The target is a DinB family protein from Ignavibacteria, and the sequence shown may be one domain of it. Every structure and every binding effect described here was computed with a model; none was measured.

Target sequence: MNPVIEKLIKELDKAVNSDPWYGASLKSIIRDITYKQAATRHDANIHTIAEIVLHICAWIEEVSSRLEGNEPSDPKRGDWPEADNLNETSWKKIVEDIFAAHETLIEQVKNFPFEKFEERVGTERVKELGTGFTYREMLVGVMEHNIYHGGQIVLLKKLV

Starting binder: HKFTLEDFRNFFMRLFKEALENFDKEQLIEFYKLLDKFYPEFMELFFEPDDEENNKKRKKIFDEIEEQFNEIKAK

Folding the sequences together gives this model.
């Protein structure tokens, strides 16, 4: 495996399963969150923890779809999936889904042809879809997206 | 000045640490909203070429974020 790609895989996985650059992985941040905390809306203009986790999951799944060769689009779950009527069972499912989506993405990147990493995703930059970058740049983008939203979850945990 | 991924991450780490240690509920909500305001523009510049013009834009965004962060902190 190319050393640049191997490092990208390691950093992408580290943001979810290990300690990223600011000291807390997405997994460690989410591990002790109850469904009641995840459902709490602290401000009308702020997402709940559950909505943020679903948003992360949705975009991981869309990136996976693009690696399979599908046309870029909004995620099948939607950009900001609703988490209405959250309970313990549905919260567990959401948590399982984001980590399963991450593991699927990691395996796809391992199997993605090295020569294709510098090919462009789509033809034009569309801000809302995150297209117009190379596949390598898109994967760096999803890593930073996971880290950024992980930080937002940490802020919301402090409020609950 | 050349902005690295590490510089970018260290900047946010410092702000997050200060907020988590010292902000009350209202300040944390304002900080959350500040992050949402700047994140899209920040990510667009993240992938732009490493040149003098783009590094001036990056510095300007960092300065704007820190200025507004300090306004939240002063409340």
């Amino acid at each position: 495996m190319n050393p640049v790609i191997e490092k990208l895989i390691k950093e992408l996985d580290k943001a979810v399963n290990s300690d990223p650059w600011y000291g807390a992985s997405l997994k460690s941040i989410i591990r002790d969150i109850t469904y009641k905390q995840a459902a709490t809306r602290h401000d009308a203009n702020i997402h709940t923890i559950a909505e943020i986790v679903l948003h992360i999951c949705a975009w991981i799944e869309e990136v996976s779809s693009r690696l399979e060769g599908n046309e870029p689009s909004d995620p099948k779950r939607g950009d900001w999936p609703e988490a209405d009527n959250l309970n313990e069972t549905s919260w567990k499912k959401i948590v399982e889904d984001i980590f399963a989506a991450h593991e699927t993405l990691i395996e796809q990147v391992k199997n993605f042809p090295f020569e294709k990493f510098e090919e462009r995703v789509g033809t034009e930059r569309v801000k809302e879809l995150g297209t117009g970058f190379t596949y390598r740049e898109m994967l760096v983008g999803v890593m930073e997206h996971n880290i950024y939203h992980g930080g937002q979850i940490v802020l919301l945990k402090k409020l609950v | 000045h050349k902005f690295t991924l590490e510089d970018f991450r260290n900047f946010f780490m410092r702000l997050f640490k200060e907020a988590l240690e010292n902000f009350d509920k209202e300040q944390l909500i304002e900080f959350y909203k500040l992050l949402d305001k700047f994140y899209p523009e920040f990510m667009e510049l993240f992938f732009e070429p490493d040149d003098e013009e783009n590094n001036k834009k990056r510095k300007k965004i960092f300065d704007e974020i820190e200025e507004q962060f300090n306004e939240i902190k002063a409340k």

### Step 1: L5F + L20M + K33S

The starting design was the first incumbent, the best design so far. When L5F + L20M + K33S was modeled on it, the complex with the target was predicted to be destabilized. L5 and L20 sat on the binder's helix 1, K33 on its helix 2. L5 had rested on the target's E144; F5 also reached V140 and M143. M20 kept L20's contacts with V154 and L155 and added K158, including a backbone hydrogen bond. K33 had lain against I46 and formed a salt bridge with D43, whereas S33 held neither. Serine is short and uncharged, which probably explains the lost bridge, but the step cannot say whether that loss caused the decline. The incumbent stayed.

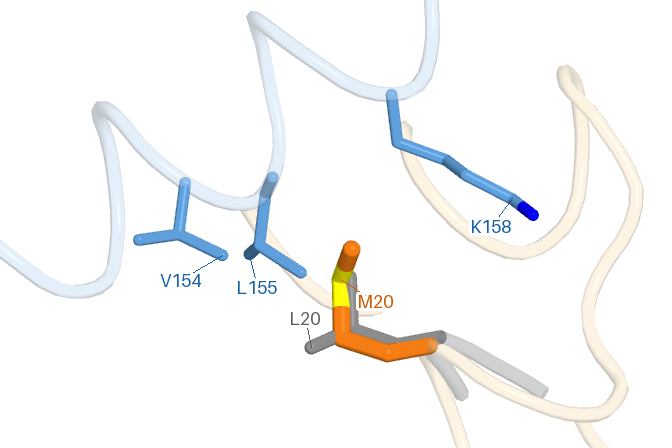
Close-up of L20M beside the target's V154, L155 and K158, with the old side chain in gray, the new one in orange and the target's residues in blue. In every panel, a dashed line is a polar contact in that particular model; the text counts only contacts that most of the models share.

### Step 2: R9I + K33N + F47V

For binding to the target, R9I + K33N + F47V was predicted to be harmful, and the incumbent was kept. On helix 1, R9 had touched the target's W21 and E144 and paired its charge with E144. I9 moved to W21, Y22 and I147 and left E144 alone. On helix 2, N33 only grazed N45 and I46, without the salt bridge to D43, and V47 kept F133 but lost F47's contacts with E137, V140 and G141. New contacts from the binder's L5, E6 and N10 did not make up the difference. Isoleucine has no charge to offer E144, which may have contributed, though three edits changed together.

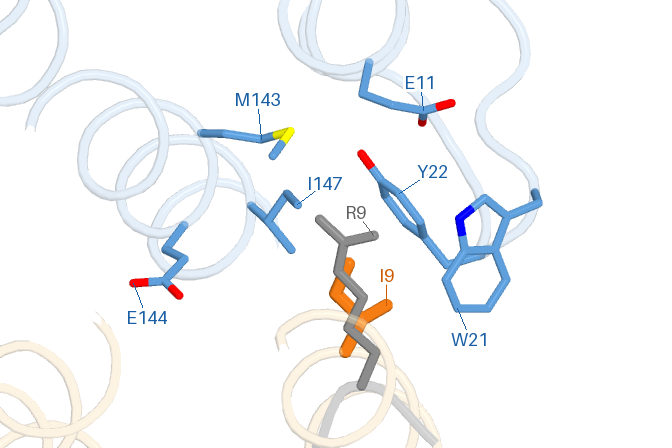
Close-up of R9I near the target's W21, Y22, E144 and I147.

### Step 3: R9T + D36V + E48I

R9T + D36V + E48I was likely a setback by the model's reckoning, so the incumbent stood. T9, on helix 1, made only slight contact with the target's W21 and none with E144. On helix 2, D36 had hydrogen-bonded to Y148 and Q152 and also bonded to Y148 through its backbone; V36 retained only the backbone bond. In the loop after helix 2, I48 lost E48's salt bridge with R125. A valine side chain cannot hydrogen-bond, so the loss at position 36 is one plausible cause, but the step does not separate it from the other two edits.

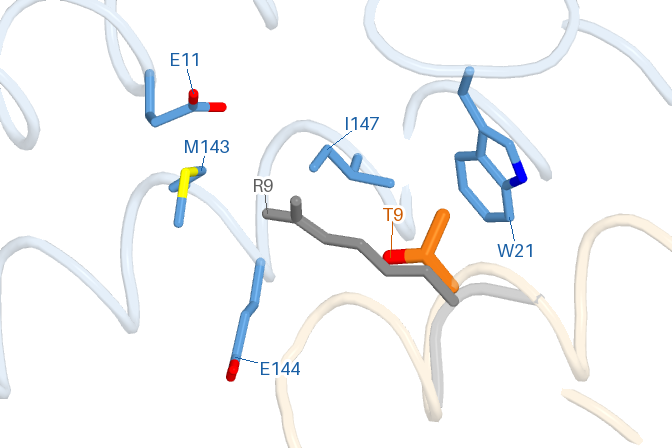
Close-up of R9T near the target's W21, M143, E144 and I147.

### Step 4: L35W

Applied to the incumbent, L35W was predicted to disfavor binding, and it was not carried forward. L35, on helix 2, had lain against the target's Y148 and hydrogen-bonded to it through its own backbone. W35 gave up that backbone bond. Its side chain instead bonded to the backbone of Y148 and covered both Y148 and G151. Elsewhere, the binder's I29 lost I46 and F47 lost V140, while Y32 gained L155. The new side chain therefore had contacts of its own, yet the prediction fell. Tryptophan's size may have been the problem, displacing more than it added.

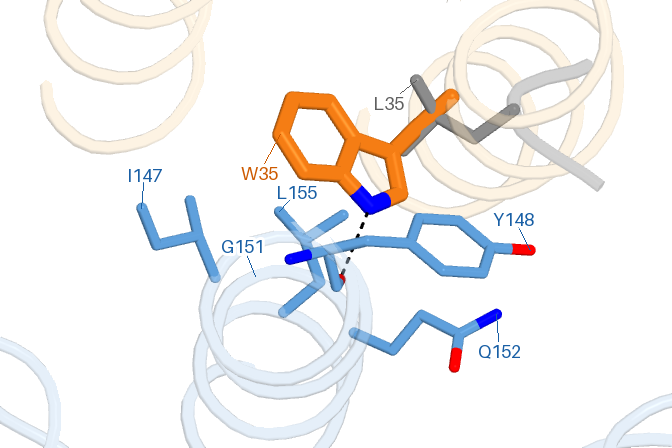
Close-up of L35W against the target's Y148, G151 and neighboring residues.

### Step 5: F8Y + F12M + K33N

Taken on its own, the F8Y + F12M + K33N variant may well bind the target as tightly as the incumbent, according to the prediction. It brought no gain, so the incumbent stayed. F8 and F12, on helix 1, had no lasting contact with the target. Y8 came only lightly against E144, and M12 still met nothing. On helix 2, N33 brushed I46 and lost K33's salt bridge with D43. The binder's I29 also left D43, while Y32 gained L155. Asparagine carries no charge to pair with D43, so that salt bridge may be worth little here, unless another change masked its loss.

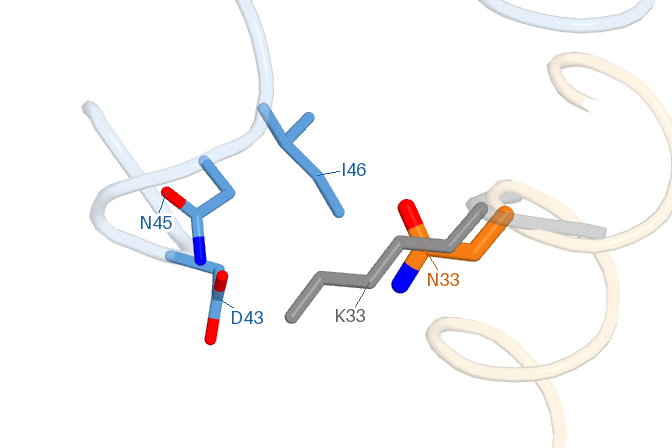
Close-up of K33N near the target's D43, N45 and I46.

### Step 6: L28F + F47I + E48D

When L28F + F47I + E48D was modeled, the complex was predicted to be strongly destabilized, and the incumbent was retained. On helix 2, F28 kept the target's K158 and L159 and added L155. I47 held F133 and E137 but lost V140 and G141. In the loop, D48 no longer paired with R125, a role the binder's E44 took over. Farther away, R9 lost its salt bridge with E144 and L20 lost L155, while Y39 gained H145. The side chain of aspartate is shorter than that of glutamate, which may be why D48 lost R125. These contacts do not account for so large a drop, and the step cannot assign it to one edit.

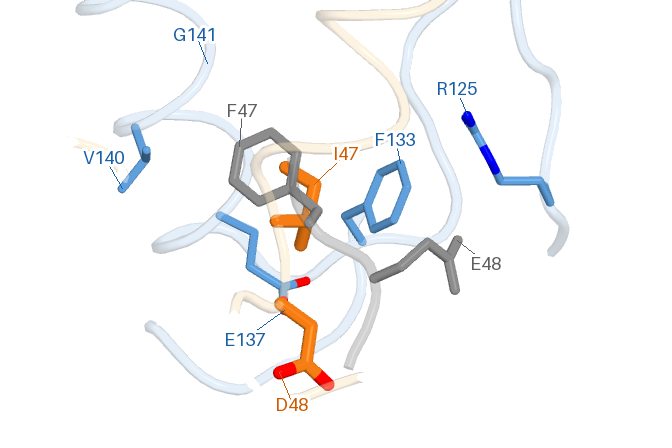
Close-up of F47I and E48D near the target's R125, F133, E137, V140 and G141.

### Step 7: F8H + F31H + D36P

For binding to the target, F8H + F31H + D36P was predicted to be harmful, leaving the incumbent in place. H8, on helix 1, met nothing on the target, just as F8 had not. H31, on helix 2, still lay against L155. P36 lost all of D36's hydrogen bonds to Y148 and Q152 and merely skimmed those residues; its neighbor L35 lost its backbone bond to Y148 as well. R9 gained I147 and N10 gained W21. Proline fits poorly inside a helix, so it may have disturbed this stretch, though H31 could also have contributed.

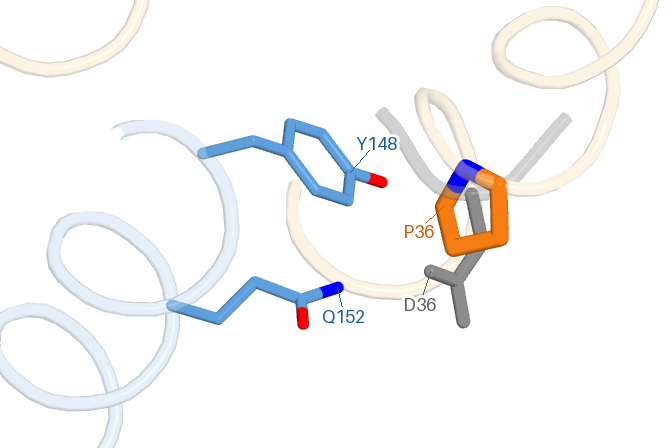
Close-up of D36P near the target's Y148 and Q152.

### Step 8: K33L

K33L was likely a wash, according to the model, and the incumbent did not change. On helix 2, K33 had paired its charge with the target's D43 and rested on I46. L33 lost the salt bridge and made only light contact with N45 and I46. No other contact changes were seen. Leucine cannot pair with an acid, so the unchanged prediction suggests that the bridge to D43 contributes little to this interface.

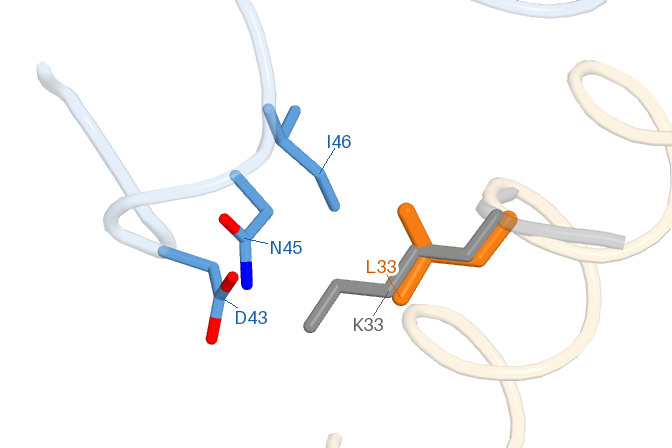
Close-up of K33L near the target's D43, N45 and I46.

### Step 9: E48M

Applied to the incumbent, E48M was predicted to be binding-neutral, so it was not adopted. E48, in the loop after helix 2, had formed a salt bridge with the target's R125. M48 is uncharged and found no stable partner on the target. The binder's E44 formed a salt bridge with R125 instead, while I29 lost its contact with I46. A second acid close enough to pair with R125 may explain why losing the first one cost so little.

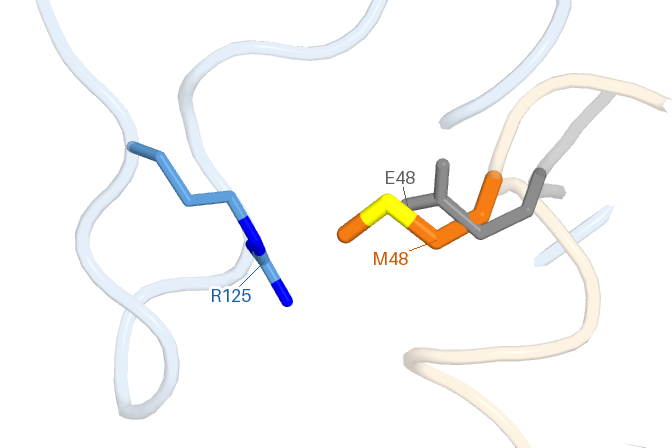
Close-up of E48M near the target's R125.

### Step 10: R9W

Taken alone, the R9W variant may well bind the target as tightly as the incumbent, the model suggested, and the incumbent was kept. R9, on helix 1, had touched W21 and E144 and formed a salt bridge with E144. W9 lost the charge pair and W21, but it stayed against E144 and added I147. Nearby, the binder's Y39 gained H145 and F46 gained E144. Tryptophan's broad aromatic surface may have made up for the missing charge.

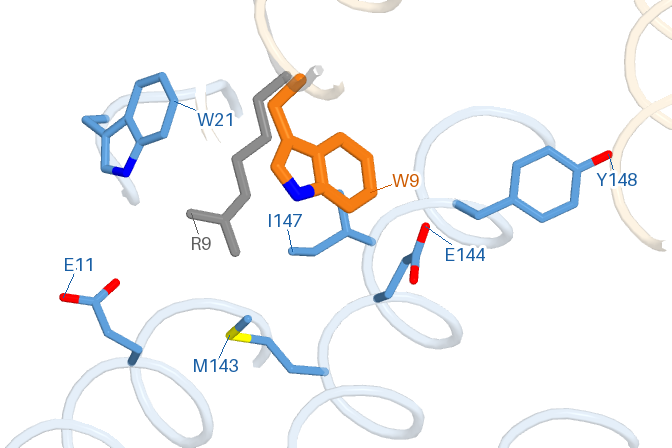
Close-up of R9W near the target's W21, E144, I147 and Y148.

### Step 11: E44D

When E44D was modeled, the complex with the target was predicted to be unaffected, and the incumbent carried on. E44, on helix 2, had touched the target's K127 and formed a salt bridge with it. D44 kept the contact but not the salt bridge. The binder's I29 exchanged I46 for L159. Aspartate has the same negative charge on a shorter side chain, so some attraction to K127 may have survived.

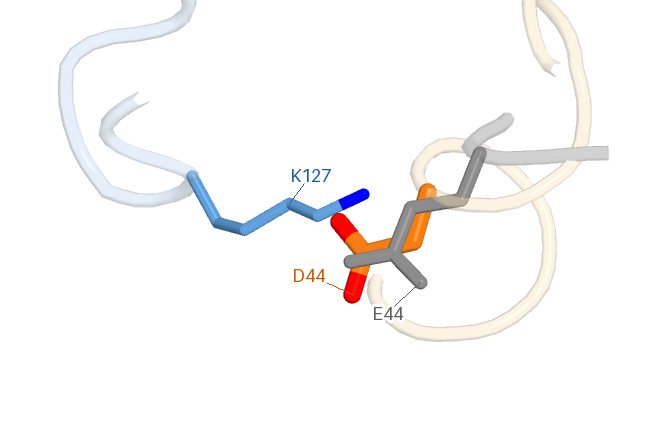
Close-up of E44D near the target's K127.

### Step 12: K25Y + F31D + Y32S

For binding to the target, K25Y + F31D + Y32S was predicted to be very harmful, and the incumbent stayed. All three positions were on helix 2. K25 had rested on the target's L159, F31 on L155, and Y32 on I46, I52, Q152 and L156. With the edits in place, the model could not settle on a trustworthy placement for the binder, so the new contacts cannot be read. An acid and a small polar residue had replaced two aromatic side chains facing a largely greasy surface. That mismatch is a likely cause, although the edits were not tested separately.

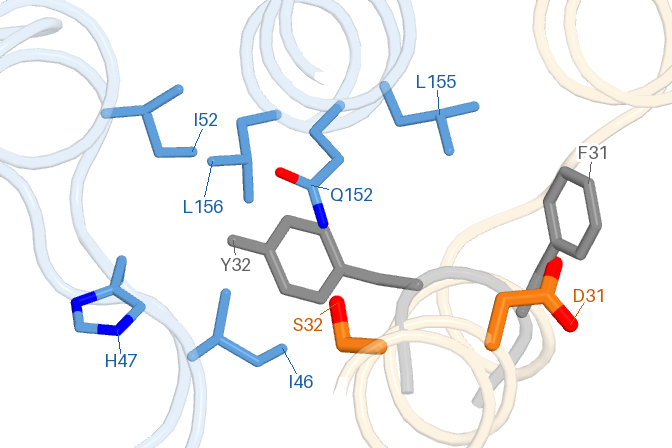
Close-up of F31D and Y32S near the target's I46, I52, Q152, L155 and L156.

### Step 13: R9V + Y32K + E48Q

R9V + Y32K + E48Q was likely a setback, the model indicated, and the incumbent was retained. The binder shifted on the target. V9, on helix 1, touched W21 and Y22 but lost E144. K32, on helix 2, kept I46, Q152 and L156 but lost I52. Q48, in the loop, lost the salt bridge with R125 and only skimmed F133 and E137. D36 lost its backbone bond to Y148 and its bond to Q152, and I29 lost D43. L5, E6 and F8 gained contacts. Lysine lacks tyrosine's aromatic ring and adds a charge, which may suit this greasy patch less well, but the shift and the other edits leave the cause open.

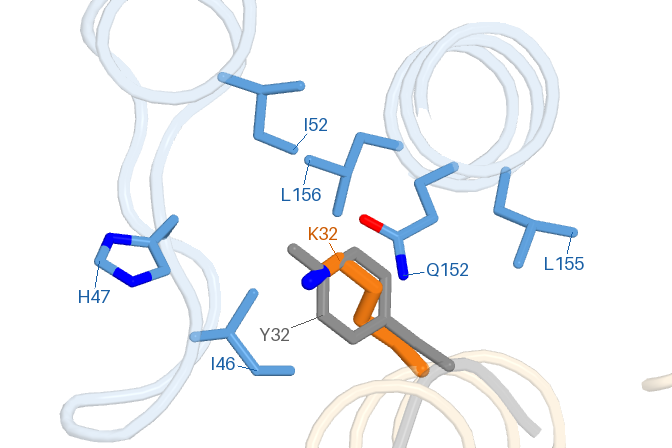
Close-up of Y32K near the target's I46, I52, Q152 and L156.

### Step 14: K25R + K33R + D36F

Applied to the incumbent, K25R + K33R + D36F was predicted to disfavor binding strongly, so none of it was carried forward. All three edits were on helix 2. R25 kept L159 and added a side-chain hydrogen bond to the backbone of the target's H42. R33 kept the salt bridge with D43 but lost I46. F36 lost every hydrogen bond D36 had made to Y148 and Q152 and lay against H47 instead. The binder's F12 and F42 gained Y148, while I29 lost D43. Both arginines preserved lysine's charge, so D36F, whose side chain cannot hydrogen-bond, is the likelier cause, though this is not proven.

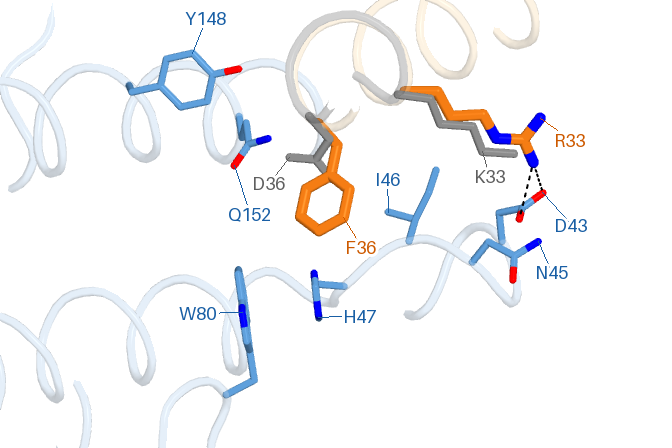
Close-up of K33R and D36F near the target's D43, I46, H47, Y148 and Q152.

### Step 15: Y39S

Taken alone, the Y39S variant may well bind the target much less tightly than the incumbent, by the model's estimate. The incumbent stayed. Y39, on helix 2, had lain against the target's Y148. S39 still touched Y148, while K33 came against D43 and F46 gained E144. The list of contacts therefore hardly explains the large drop. Serine is far smaller and has no aromatic ring, so it probably covered much less of Y148.

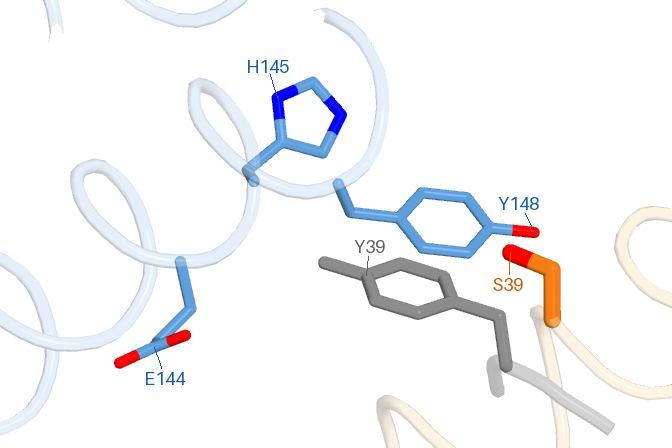
Close-up of Y39S near the target's E144, H145 and Y148.

### Step 16: L35S + F47R + E48K

When L35S + F47R + E48K was modeled, the complex with the target was predicted to be stabilized, and this variant became the new incumbent. On helix 2, S35 kept L35's contact with Y148 and its backbone bond there, and added hydrogen bonds to Y148 and Q152. R47 held F133 but lost E137, V140 and G141. K48, in the loop, lost the salt bridge with R125 and touched nothing on the target. On helix 1, R9 gained I147, F16 gained Y148, and M13 exchanged Y22 for I147. M43 lost E144. Serine can hydrogen-bond where leucine's side chain cannot, which may have helped, but the three edits share the credit.

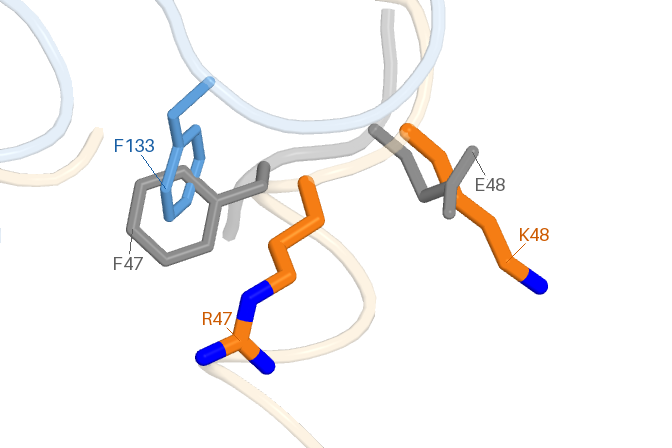
Close-up of F47R and E48K near the target's F133, with the old binder laid onto the new pose.

### Step 17: D36E + Y39F + R47V

For binding to the target, D36E + Y39F + R47V was predicted to be harmful relative to the new incumbent, which was kept. All three positions were on helix 2. E36 lost D36's hydrogen bond to the target's Q152 and made a backbone bond to Y148 instead. F39 kept H145 and Y148 and added E144. V47 kept F133 and added V140. On helix 1, R9 and M13 lost I147 and F16 lost Y148, while M13 regained Y22. Glutamate's longer side chain may have placed its acid poorly for Q152, but the step does not isolate that edit.

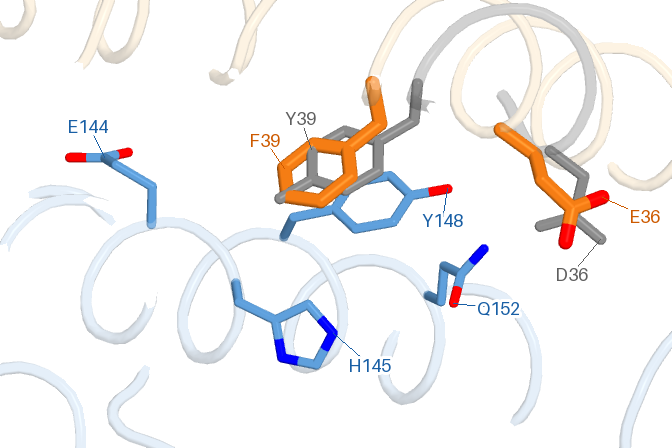
Close-up of D36E and Y39F near the target's E144, H145, Y148 and Q152.

### Step 18: F16I

F16I was likely an improvement, the model indicated, and it was carried forward in a new incumbent. F16, on helix 1, had touched the target's Y148, G151 and L155. I16 kept G151 and L155 but let go of Y148. The binder's R9 gained a hydrogen bond to Y22, while L20 lost a backbone bond to K158 and Y32 lost L155. The contacts alone do not clearly explain the gain. Isoleucine is smaller than phenylalanine but still greasy, and may simply fit better here.

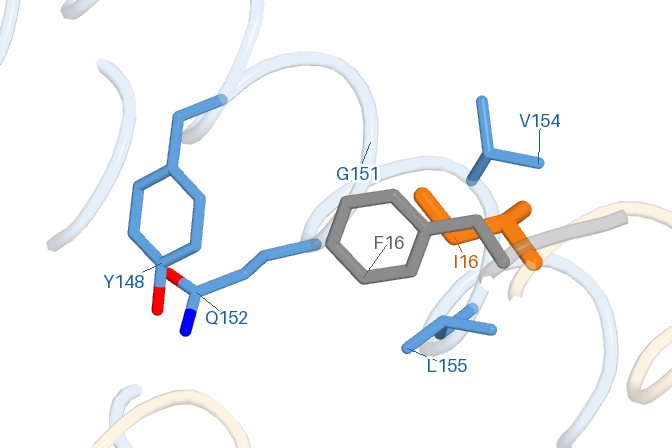
Close-up of F16I near the target's Y148, G151 and L155.

### Step 19: N10H

Applied to the incumbent, N10H was predicted to be binding-neutral, so the incumbent was left as it was. N10, on helix 1, had rested against the target's W21, and H10 did the same. The one change elsewhere was that R9 lost its hydrogen bond to Y22. Both side chains are polar and can lie against an aromatic ring, which may be why the exchange mattered so little.

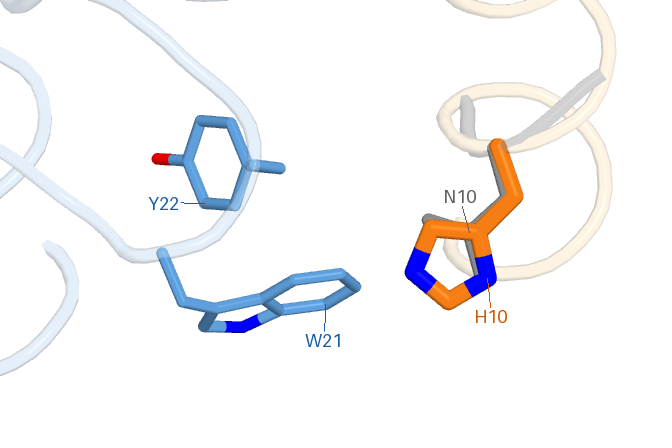
Close-up of N10H near the target's W21 and Y22.

### The resulting design

The best design overall was the one reached with F16I. It differs from the starting binder by F16I + L35S + F47R + E48K and was predicted to bind better than that start.

Final binder: HKFTLEDFRNFFMRLIKEALENFDKEQLIEFYKLSDKFYPEFMELFRKPDDEENNKKRKKIFDEIEEQFNEIKAK

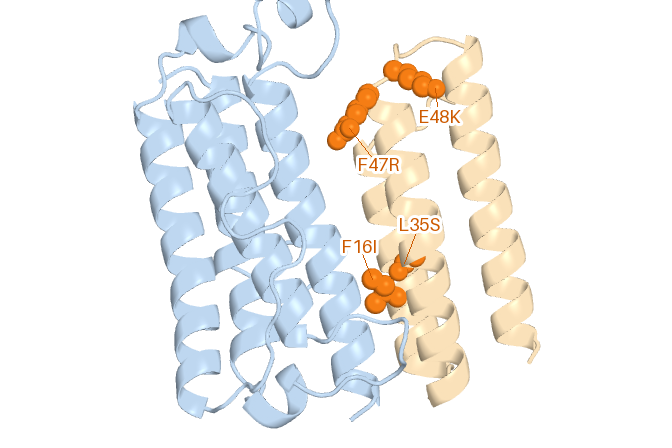
The whole final complex, with the target in pale blue, the binder in pale orange and the side chains that differ from the start as orange spheres.

### What this target wants from a binder

The predictions favor a binder whose helix 2 lies closely along the target's Y148 and Q152. Position 39 wants a large aromatic side chain: serine alone was strongly disfavored there. Position 35 does not want tryptophan, and serine is a promising choice, though it was tested only alongside other edits. Aspartate is the safest choice at position 36. Valine, proline, phenylalanine and glutamate all appeared there in weaker variants, each time in company.

Around the target's I46, I52, L155 and L156, the predictions favor keeping F31 and Y32 aromatic. Replacing them with acidic or small polar residues is best avoided, although no edit there was tested alone. On helix 1, isoleucine at position 16 is favored over phenylalanine beside G151 and L155. Position 9 seems to need a side chain that stays on E144: arginine does so with its charge, and tryptophan with its bulk. Isoleucine, threonine and valine lost that contact, and each appeared in a weaker combination.

Some positions are forgiving. K33L, E48M, E44D and N10H were each neutral alone, so the salt bridges to D43, R125 and K127 look like poor places to seek large gains. Position 47 remains unsettled: arginine came with a gain, while valine and isoleucine came with losses, always among other edits. Overall, the predictions favor closely fitting aromatic and aliphatic side chains, with polar groups placed where Y148 and Q152 can bond to them, over simply adding bulk or charge.